Redesigning an antibody against the quinol monooxygenase YgiN

The target is YgiN from the Rhizobium/Agrobacterium group: MSRPYKFIITIELRLETRDEILARAPEVQAATRAEPGCLAYDFFTCTNDPDRLVFVESWKDEAAHAFHMEQDHTKRFIAFHEQFHRSLTFETINAEA

The starting antibody Fv, numbered sequentially along each chain: VH: QVQLQQSGAELVKPGASVKLSCKASGYEKNYLRIQWVKQRPGQGLEWIGEISSFSGFKNYNQKFKGKATLTVDTSSSTAYMQLSSLTSEDSAVYYCANYHNRHDYWGQGTTLTVSS VL: DVVMTQTPLSLPVSLGDQASISCRSSQSLLNKKGKNYLHWYLQKPGQSPKLLIYKASNRASGVPDRFSGSGSGTDFTLKISRVEAEDLGVYFCSQDLKRIDTFGGGTKLEIK

Predicted structure:
């Protein structure tokens, strides 16, 4: 059985846009969670940093994430929020051999 | 430990174009978000613009629209900046960077000399 | 564009002196949540710029506590309590609150 593909995306935002991005979260989360390979698709805010947004994602495998990246709801959401990034870090969660 | 490696120095004639490169390494995924900054000798820093590899999002300082064109090649993890219609005002060191209010990564700079 | 004005342009010092650098912006850098989007960079001779202070008063990782930033709105100050040889170079302030980033003209810290 293949190992889940898990990662954390940390986004530093500009232009004070966190609330606008979060207003779109329910729609994209509902569509994404309905994808057959989605195990988790969660958004988090930092309690003491209004410019920080964190996505925590878990996928059946890398192919499930690749399918997600081709979906219209994914592309629209990324096209919207990408314009407001200052930086992004991507960290995979692979803690065992 | 992201590293940004820039292309070497360029000597070009006025009216020409040049394409500067910025190769990224140390990412866990082929995501690039690169800012470009100009520094003339004895002068401050000017922000040129930024590009992202996701959808090709670009944001330019209006001063550099028409002068600079930003592109990215995700397969080679390389960002590019083309400068067109070069004049002596374009002679500078050009940096690529990924920076924000908590951490920064800068290339070593590319010196461009525009000379008759 | 937000204009960033630094003073002085050149600051000659002796090692061990206190140094103070001013940055003024043409617009407030205070966001709706009370954070100042003003940052300080140091560019040592022959090197790329490197982040020193972010959001007016926070030291970047590895920056000694002899560096401190203060100010709010349009007026900001960087202080070095005891200048060391490794502190020499050009200091820039910058802002990233607006759609494009802008930088101050720089302050050269040098030995007199």
């Amino acid at each position: 059985m293949s190992r889940p593909y898990k990662f954390i995306i940390t986004i530093e935002l500009r232009l004070e846009t966190r609330d606008e991005i979060l207003a779109r979260a329910p729609e994209v989360q509902a569509a994404t969670r309905a994808e057959p390979g989605c195990l988790a698709y969660d958004f988090f805010t930092c309690t003491n940093d209004p410019d920080r947004l964190v996505f925590v994602e878990s996928w059946k495998d890398e192919a499930a994430h690749a399918f997600h990246m081709e979906q219209d709801h994914t592309k629209r959401f990324i096209a919207f929020h990408e314009q407001f990034h200052r930086s992004l870090t991507f960290e995979t969660i692979n803690a065992e051999a | 430990q992201v590293q940004l490696q820039q292309s070497g120095a360029e000597l070009v004639k006025p009216g020409a174009s040049v394409k500067l490169s910025c190769k990224a390494s140390g990412y866990e995924k082929n995501y690039l978000r690169i800012q470009w900054v100009k520094q003339r000798p004895g002068q401050g820093l000017e922000w040129i613009g930024e590009i992202s590899s996701f959808s090709g999002f670009k944001n330019y300082n209006q001063k550099f629209k028409g002068k600079a064109t930003l592109t990215v090649d995700t397969s080679s993890s390389t960002a590019y900046m083309q400068l067109s219609s070069l004049t002596s005002e374009d002679s500078a060191v050009y940096y690529c960077a990924n920076y924000h209010n908590r951490h920064d990564y800068w290339g070593q700079g590319t010196t461009l000399t525009v000379s008759s | 564009d937000v204009v960033m004005t630094q003073t002085p342009l050149s600051l000659p010092v002796s090692l061990g002196d206190q140094a103070s650098i001013s940055c003024r912006s043409s617009q407030s850098l205070l966001n709706k949540k009370g954070k100042n989007y003003l940052h300080w960079y140091l560019q040592k001779p022959g090197q790329s710029p490197k982040l020193l202070i972010y959001k007016a008063s926070n030291r970047a990782s590895g920056v000694p506590d002899r560096f401190s930033g203060s100010g709010s709105g349009t007026d900001f100050t960087l202080k070095i309590s005891r200048v060391e040889a490794e502190d020499l170079g050009v200091y820039f302030c910058s802002q990233d609150l607006k759609r494009i980033d802008t930088f101050g003209g720089g302050t050269k810290l040098e030995i007199k």

All structures and binding effects described here come from computer prediction, not laboratory measurement.

Q: What is the predicted effect of heavy-chain R33K/F57W/N101I on binding?

A: Positive. Heavy-chain Lys33 keeps arginine's hydrogen bonds to the backbone of target Glu82 and His85, and Trp57 covers target Glu82 and Gln83 as phenylalanine did. Heavy-chain Ile101 packs against target Thr10, where asparagine only grazed Glu12. That packing may help, but the changes share the credit, and this design becomes the incumbent.

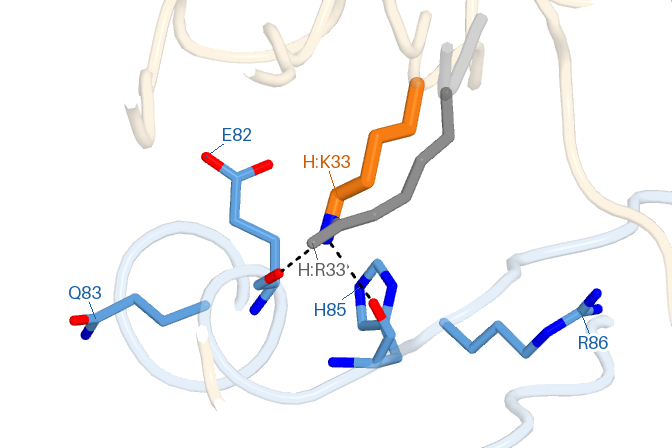
Heavy-chain R33K beside target Glu82, Gln83, His85 and Arg86, with the old side chain gray, the new one orange and the target blue. Dashes in these pictures mark polar contacts in a single prediction; only those that persist from model to model count as bonds in the text.

Q: Does heavy-chain Y31F/D104Q with light-chain H39Y make the antibody stick better in the model?

A: No, predicted binding stays roughly where it was. Heavy-chain Phe31 keeps target Phe90 but loses Leu88 and, lacking a hydroxyl, the hydrogen bond to His65. Heavy-chain Gln104 gives up a salt bridge to target Arg86, while light-chain Tyr39 packs against that arginine. Gains and losses may cancel, and the incumbent stays.

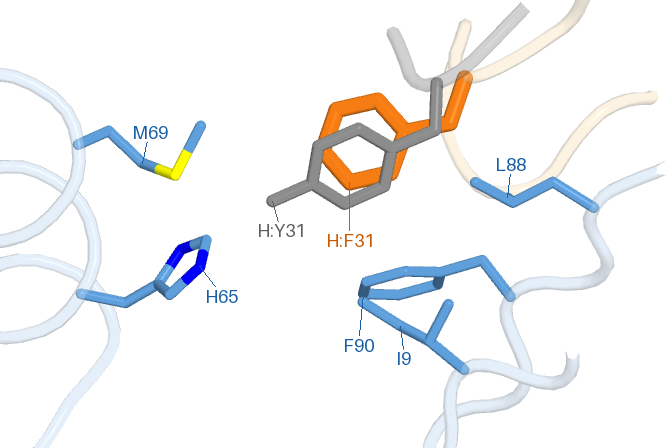
Heavy-chain Y31F near target Ile9, His65, Met69, Leu88 and Phe90.

Q: What consequence is predicted for target engagement with heavy-chain S52A?

A: Probably stronger engagement. This CDR-H2 serine hydrogen-bonded to target Glu82, whereas alanine simply rests against it. Nearby, heavy-chain Ser55 gains a backbone hydrogen bond to that glutamate and Phe54 reaches target Lys75. A small nonpolar side chain seems to let the loop settle better, and Ala52 is carried forward.

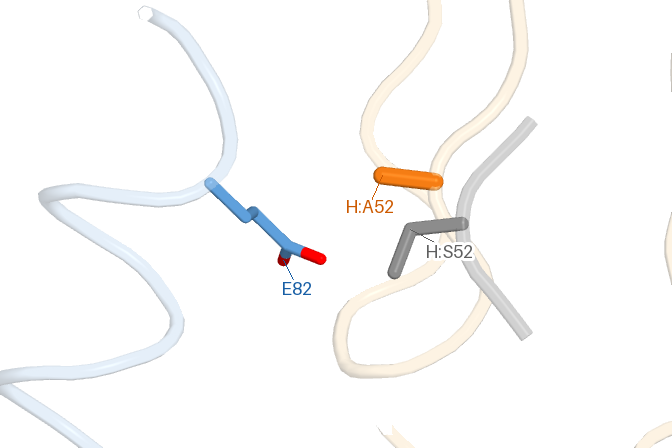
Heavy-chain S52A next to target Glu82.

Q: Should I expect heavy-chain E28D/Y31D/F54V to boost binding?

A: No, expect a steep decline. Heavy-chain Tyr31 lay across target Ile9, Ile78, Leu88 and Phe90; aspartate keeps only Leu88 and brings its negative charge near Glu82. Heavy-chain Val54 loses target Lys75 and Ile78, and the shorter Asp28 leaves target Phe90. Uncovering this largely hydrophobic surface probably explains the drop, and the incumbent stands.

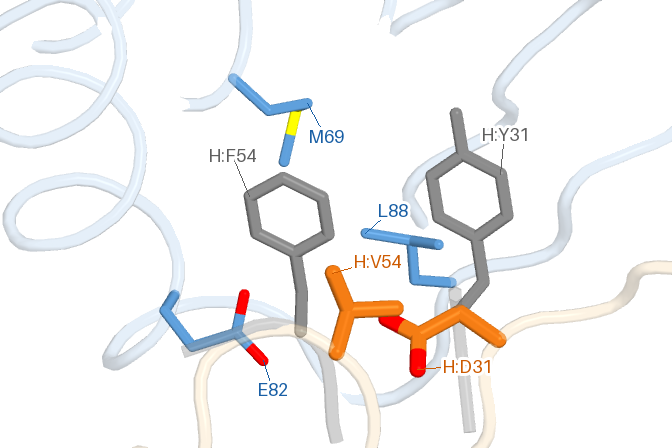
Heavy-chain Y31D/F54V with target Met69, Glu82 and Leu88, the old binder overlaid on the new pose.

Q: How do heavy-chain F54Q/I101L and light-chain H39M affect modelled binding?

A: Negatively. Heavy-chain Gln54 touches target Ile78 and Glu82 but lets go of Lys75. Heavy-chain Leu101 keeps target Glu12 while losing Thr10 and a backbone hydrogen bond to Ser87. Light-chain Met39 only brushes target Arg86, against which histidine packed. Any of these losses could matter, and none of the changes is kept.

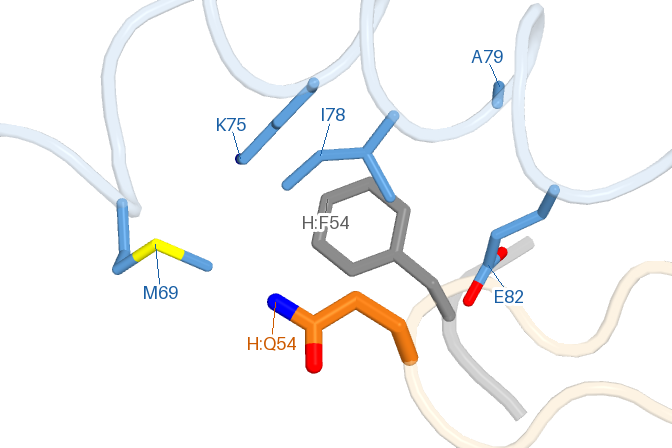
Heavy-chain F54Q among target Met69, Lys75, Ile78, Ala79 and Glu82.

Q: Is heavy-chain H100Q with light-chain K32S/R99L predicted to give a better grip?

A: Yes, it improves predicted binding. Heavy-chain Gln100 sits on target Thr89 as histidine did. Light-chain Ser32 hydrogen-bonds to target Glu16, where lysine only packed, and light-chain Leu99 settles onto target Leu15, which arginine hardly reached. Both polar and hydrophobic pairings look better matched, though neither is tested alone. This is the new incumbent.

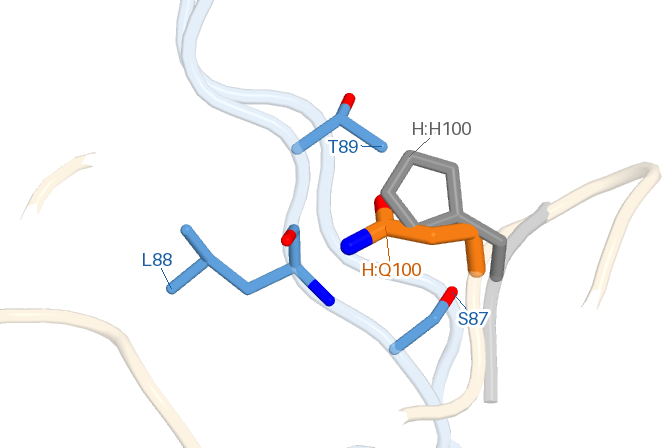
Heavy-chain H100Q alongside target Ser87, Leu88 and Thr89.

Q: What would you predict for engagement after heavy-chain Q35K and light-chain Y37Q/L99W?

A: Probably stronger engagement. Light-chain Trp99 spans target Leu15 and Phe84 and adds a backbone hydrogen bond to Arg14. The other changes look unhelpful: light-chain Gln37 abandons tyrosine's contacts with target Leu13, Arg14 and Asp51, and heavy-chain Lys35 puts positive charge near target Arg14, where glutamine had no stable contact. The broad indole ring plausibly outweighs these costs, and all three changes go forward.

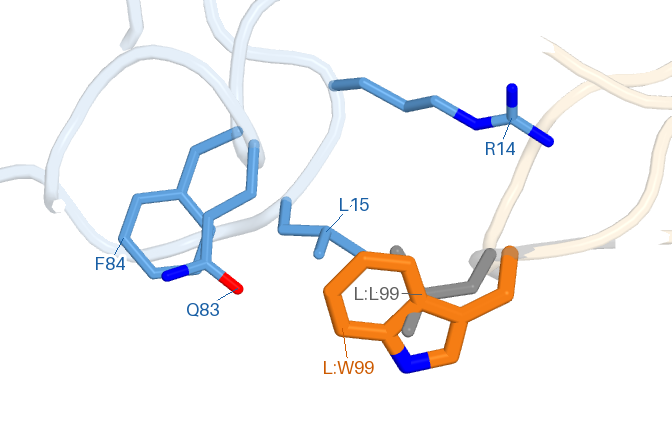
Light-chain L99W with target Arg14, Leu15, Gln83 and Phe84.

Q: Is a boost in binding likely from heavy-chain Y27F/Y99H with light-chain K33E?

A: No, expect essentially no change. Heavy-chain Phe27 loses the hydrogen bond to target Leu88's backbone, and heavy-chain His99 contacts target Ser87 instead of Arg86. Light-chain Glu33 stays against target Pro50 but forfeits lysine's salt bridges to Glu16 and Asp51. The contacts do not explain why this costs so little. The incumbent remains.

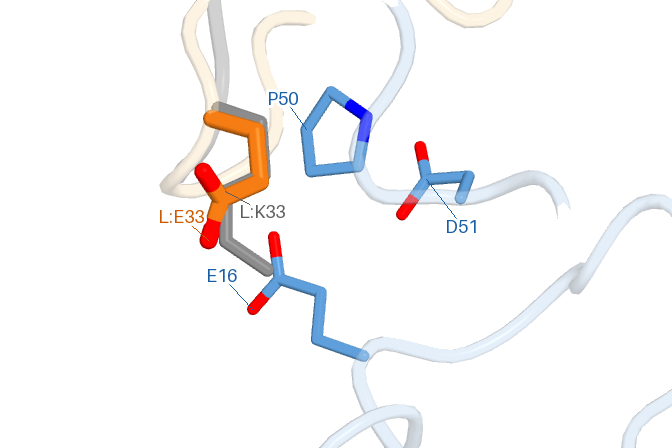
Light-chain K33E near target Glu16, Pro50 and Asp51.

Q: What is the computed effect of heavy-chain K33L on binding, in brief?

A: Strongly negative. This CDR-H1 lysine donates hydrogen bonds to the backbone of target Glu82, Gln83 and His85, at the end of a helix where carbonyl oxygens tend to welcome positive charge. Leucine can only lean on His85. As the sole change, it suggests that this site needs a charged donor, and lysine stays.

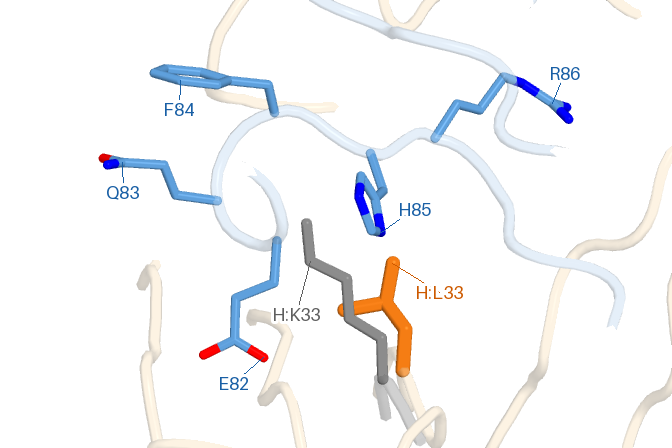
Heavy-chain K33L facing target Glu82, Gln83, Phe84, His85 and Arg86.

Q: Would light-chain I100T make the modelled antibody hold on more tightly?

A: No, predicted binding is about the same. Isoleucine and threonine both merely skim target Arg14, so this CDR-L3 position seems to contribute little. Heavy-chain Ile101 picks up a backbone hydrogen bond to target Ser87, without evident benefit. The incumbent holds.

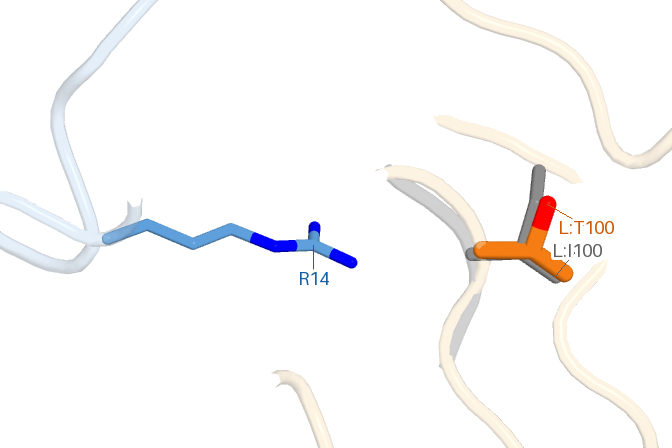
Light-chain I100T beside target Arg14.

Q: How is engagement predicted to respond to heavy-chain A52D with light-chain K33R/D96N?

A: Probably much weaker engagement. The model cannot place this antibody reliably, so its new contacts are unknown. In the incumbent, heavy-chain Ala52 touches target Glu82, which could repel an aspartate, and light-chain Asp96 has a salt bridge to target Arg86, which asparagine cannot make. Light-chain K33R at least preserves the charge facing target Glu16 and Asp51. All three are discarded.

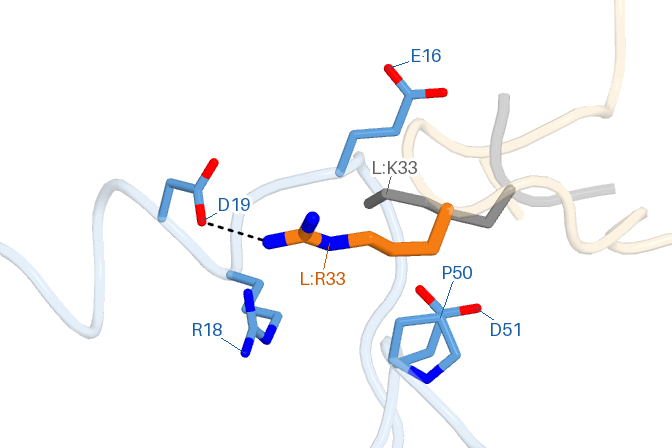
Light-chain K33R with target Glu16, Arg18, Asp19, Pro50 and Asp51.

Q: Should I expect tighter binding from heavy-chain E28A/A52S/F54L?

A: No, expect a large decline. Heavy-chain Phe54 covers target Met69, Lys75 and Ile78, but leucine retains only Ile78 and loses the backbone hydrogen bond to Glu82. Heavy-chain Ala28 nearly leaves target Phe90. Heavy-chain Ser52 restores its hydrogen bond to target Glu82, yet serine has already fared worse than alanine here. The losses may add up, and the incumbent survives.

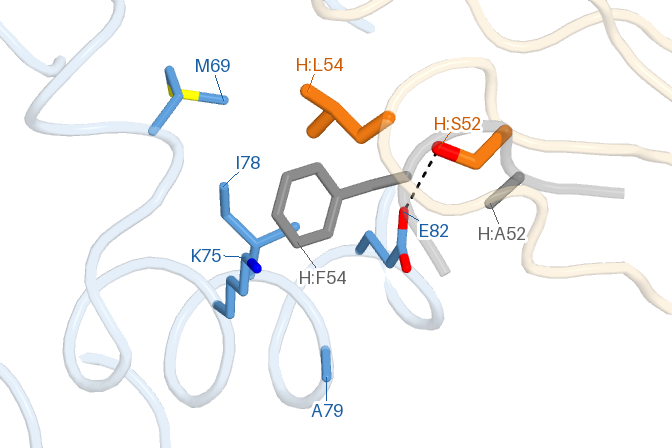
Heavy-chain F54L/A52S by target Met69, Lys75, Ile78, Ala79 and Glu82.

Q: Briefly, what do heavy-chain F54L and light-chain I100H/D101S do to predicted binding?

A: The effect is strongly negative. Heavy-chain Leu54 again holds only target Ile78. Light-chain Ser101 loses aspartate's salt bridge to target Arg14, and light-chain His100 loses isoleucine's faint contact there. Every replacement of heavy-chain Phe54 has accompanied a decline, suggesting that its ring matters, though it is never changed alone. Nothing is adopted.

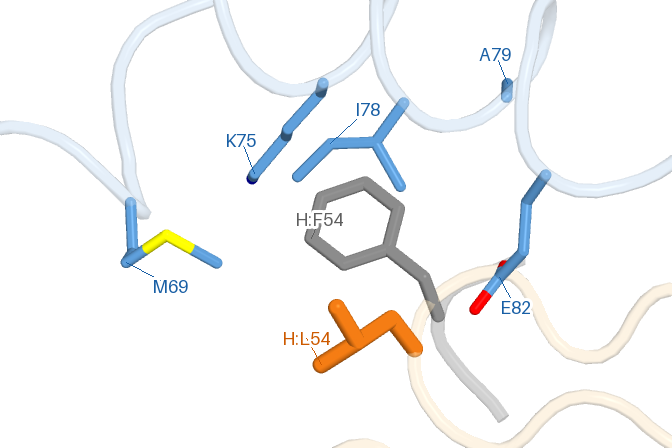
Heavy-chain F54L against target Met69, Lys75, Ile78, Ala79 and Glu82.

Q: Does heavy-chain A52N/I101D with light-chain D96Q help the antibody stick in the model?

A: No, it makes predicted binding much worse. Heavy-chain Asp101 trades packing on target Thr10 for a salt bridge to Arg52 and a backbone hydrogen bond to Thr89, but sits near the like-charged Glu12. Light-chain Gln96 reduces the salt bridge with target Arg86 to a hydrogen bond. Heavy-chain Asn52 hydrogen-bonds to target Glu82, while heavy-chain Lys33 loses the backbone of target Glu82 and Gln83. The new polar contacts apparently cannot replace the old ones, so the incumbent stays.

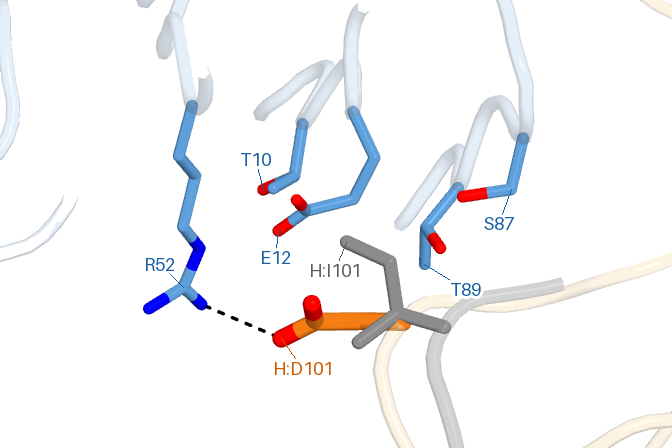
Heavy-chain I101D among target Thr10, Glu12, Arg52, Ser87 and Thr89.

Q: What is the predicted consequence of heavy-chain K33F/K35Q with light-chain D96K?

A: Probably far weaker engagement, in a different pose. Heavy-chain Phe33 lies on target Ala79 and Gln83 without lysine's hydrogen bonds. Light-chain Lys96 reverses the charge that paired with target Arg86 and ends up grazing Arg24. Heavy-chain Gln35 removes a like charge near target Arg14, but losing both anchors likely overwhelms any relief. The changes are dropped.

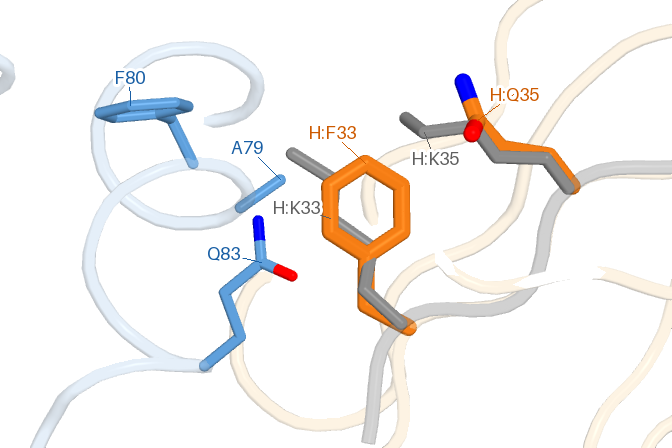
Heavy-chain K33F/K35Q with target Ala79, Phe80 and Gln83, the old binder overlaid on the new pose.

Q: Should I expect light-chain K98D to strengthen binding?

A: No, expect no real change. Both residues make a backbone hydrogen bond with target Arg14, which probably explains why reversing the side chain's charge matters little. Small gains elsewhere, including a hydrogen bond from heavy-chain Trp57 to target Gln83, do not displace the incumbent.

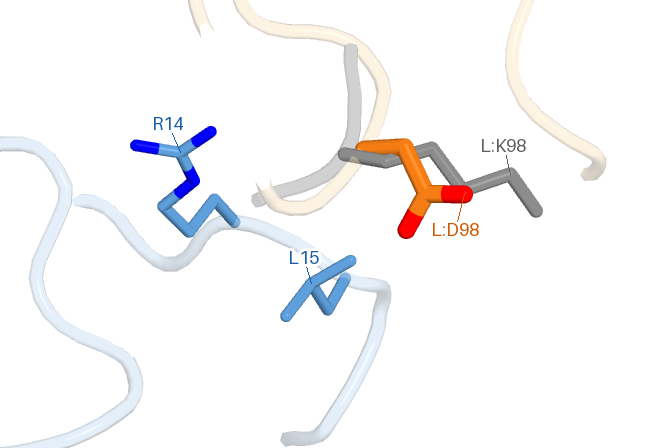
Light-chain K98D near target Arg14 and Leu15.

The best design is the one from round seven, with a confidently modelled interface and predicted binding far better than the start's. It carries heavy-chain R33K/Q35K/S52A/F57W/H100Q/N101I and light-chain K32S/Y37Q/R99W.

Its sequence is: VH: QVQLQQSGAELVKPGASVKLSCKASGYEKNYLKIKWVKQRPGQGLEWIGEIASFSGWKNYNQKFKGKATLTVDTSSSTAYMQLSSLTSEDSAVYYCANYQIRHDYWGQGTTLTVSS VL: DVVMTQTPLSLPVSLGDQASISCRSSQSLLNSKGKNQLHWYLQKPGQSPKLLIYKASNRASGVPDRFSGSGSGTDFTLKISRVEAEDLGVYFCSQDLKWIDTFGGGTKLEIK

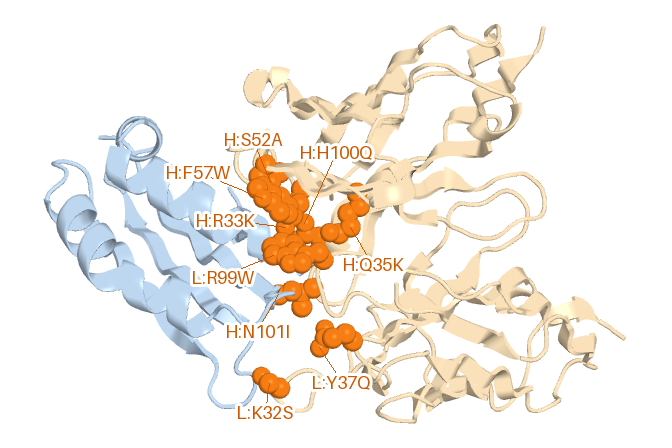
The final complex, with the target pale blue, the binder pale orange and side chains that differ from the start as orange spheres.

The predictions favor lysine at heavy-chain 33, bonding to the backbone of target Glu82, Gln83 and His85, and a small nonpolar alanine at heavy-chain 52 against target Glu82. These preferences have the clearest support, because each position is changed alone.

Combined changes point to aromatic rings at heavy-chain 31, over target Ile9, Ile78, Leu88 and Phe90, at heavy-chain 54, over target Met69, Lys75 and Ile78, and at light-chain 99, over target Leu15 and Phe84. They also favor isoleucine at heavy-chain 101 against target Thr10, and aspartates at light-chain 96 and 101 to meet target Arg86 and Arg14. Light-chain 98 and 100 appear more forgiving.

The predictions argue against hydrophobic replacements for heavy-chain Lys33, shrinking the aromatic side chains, removing those light-chain aspartates, and placing acids beside target Glu82 or Glu12.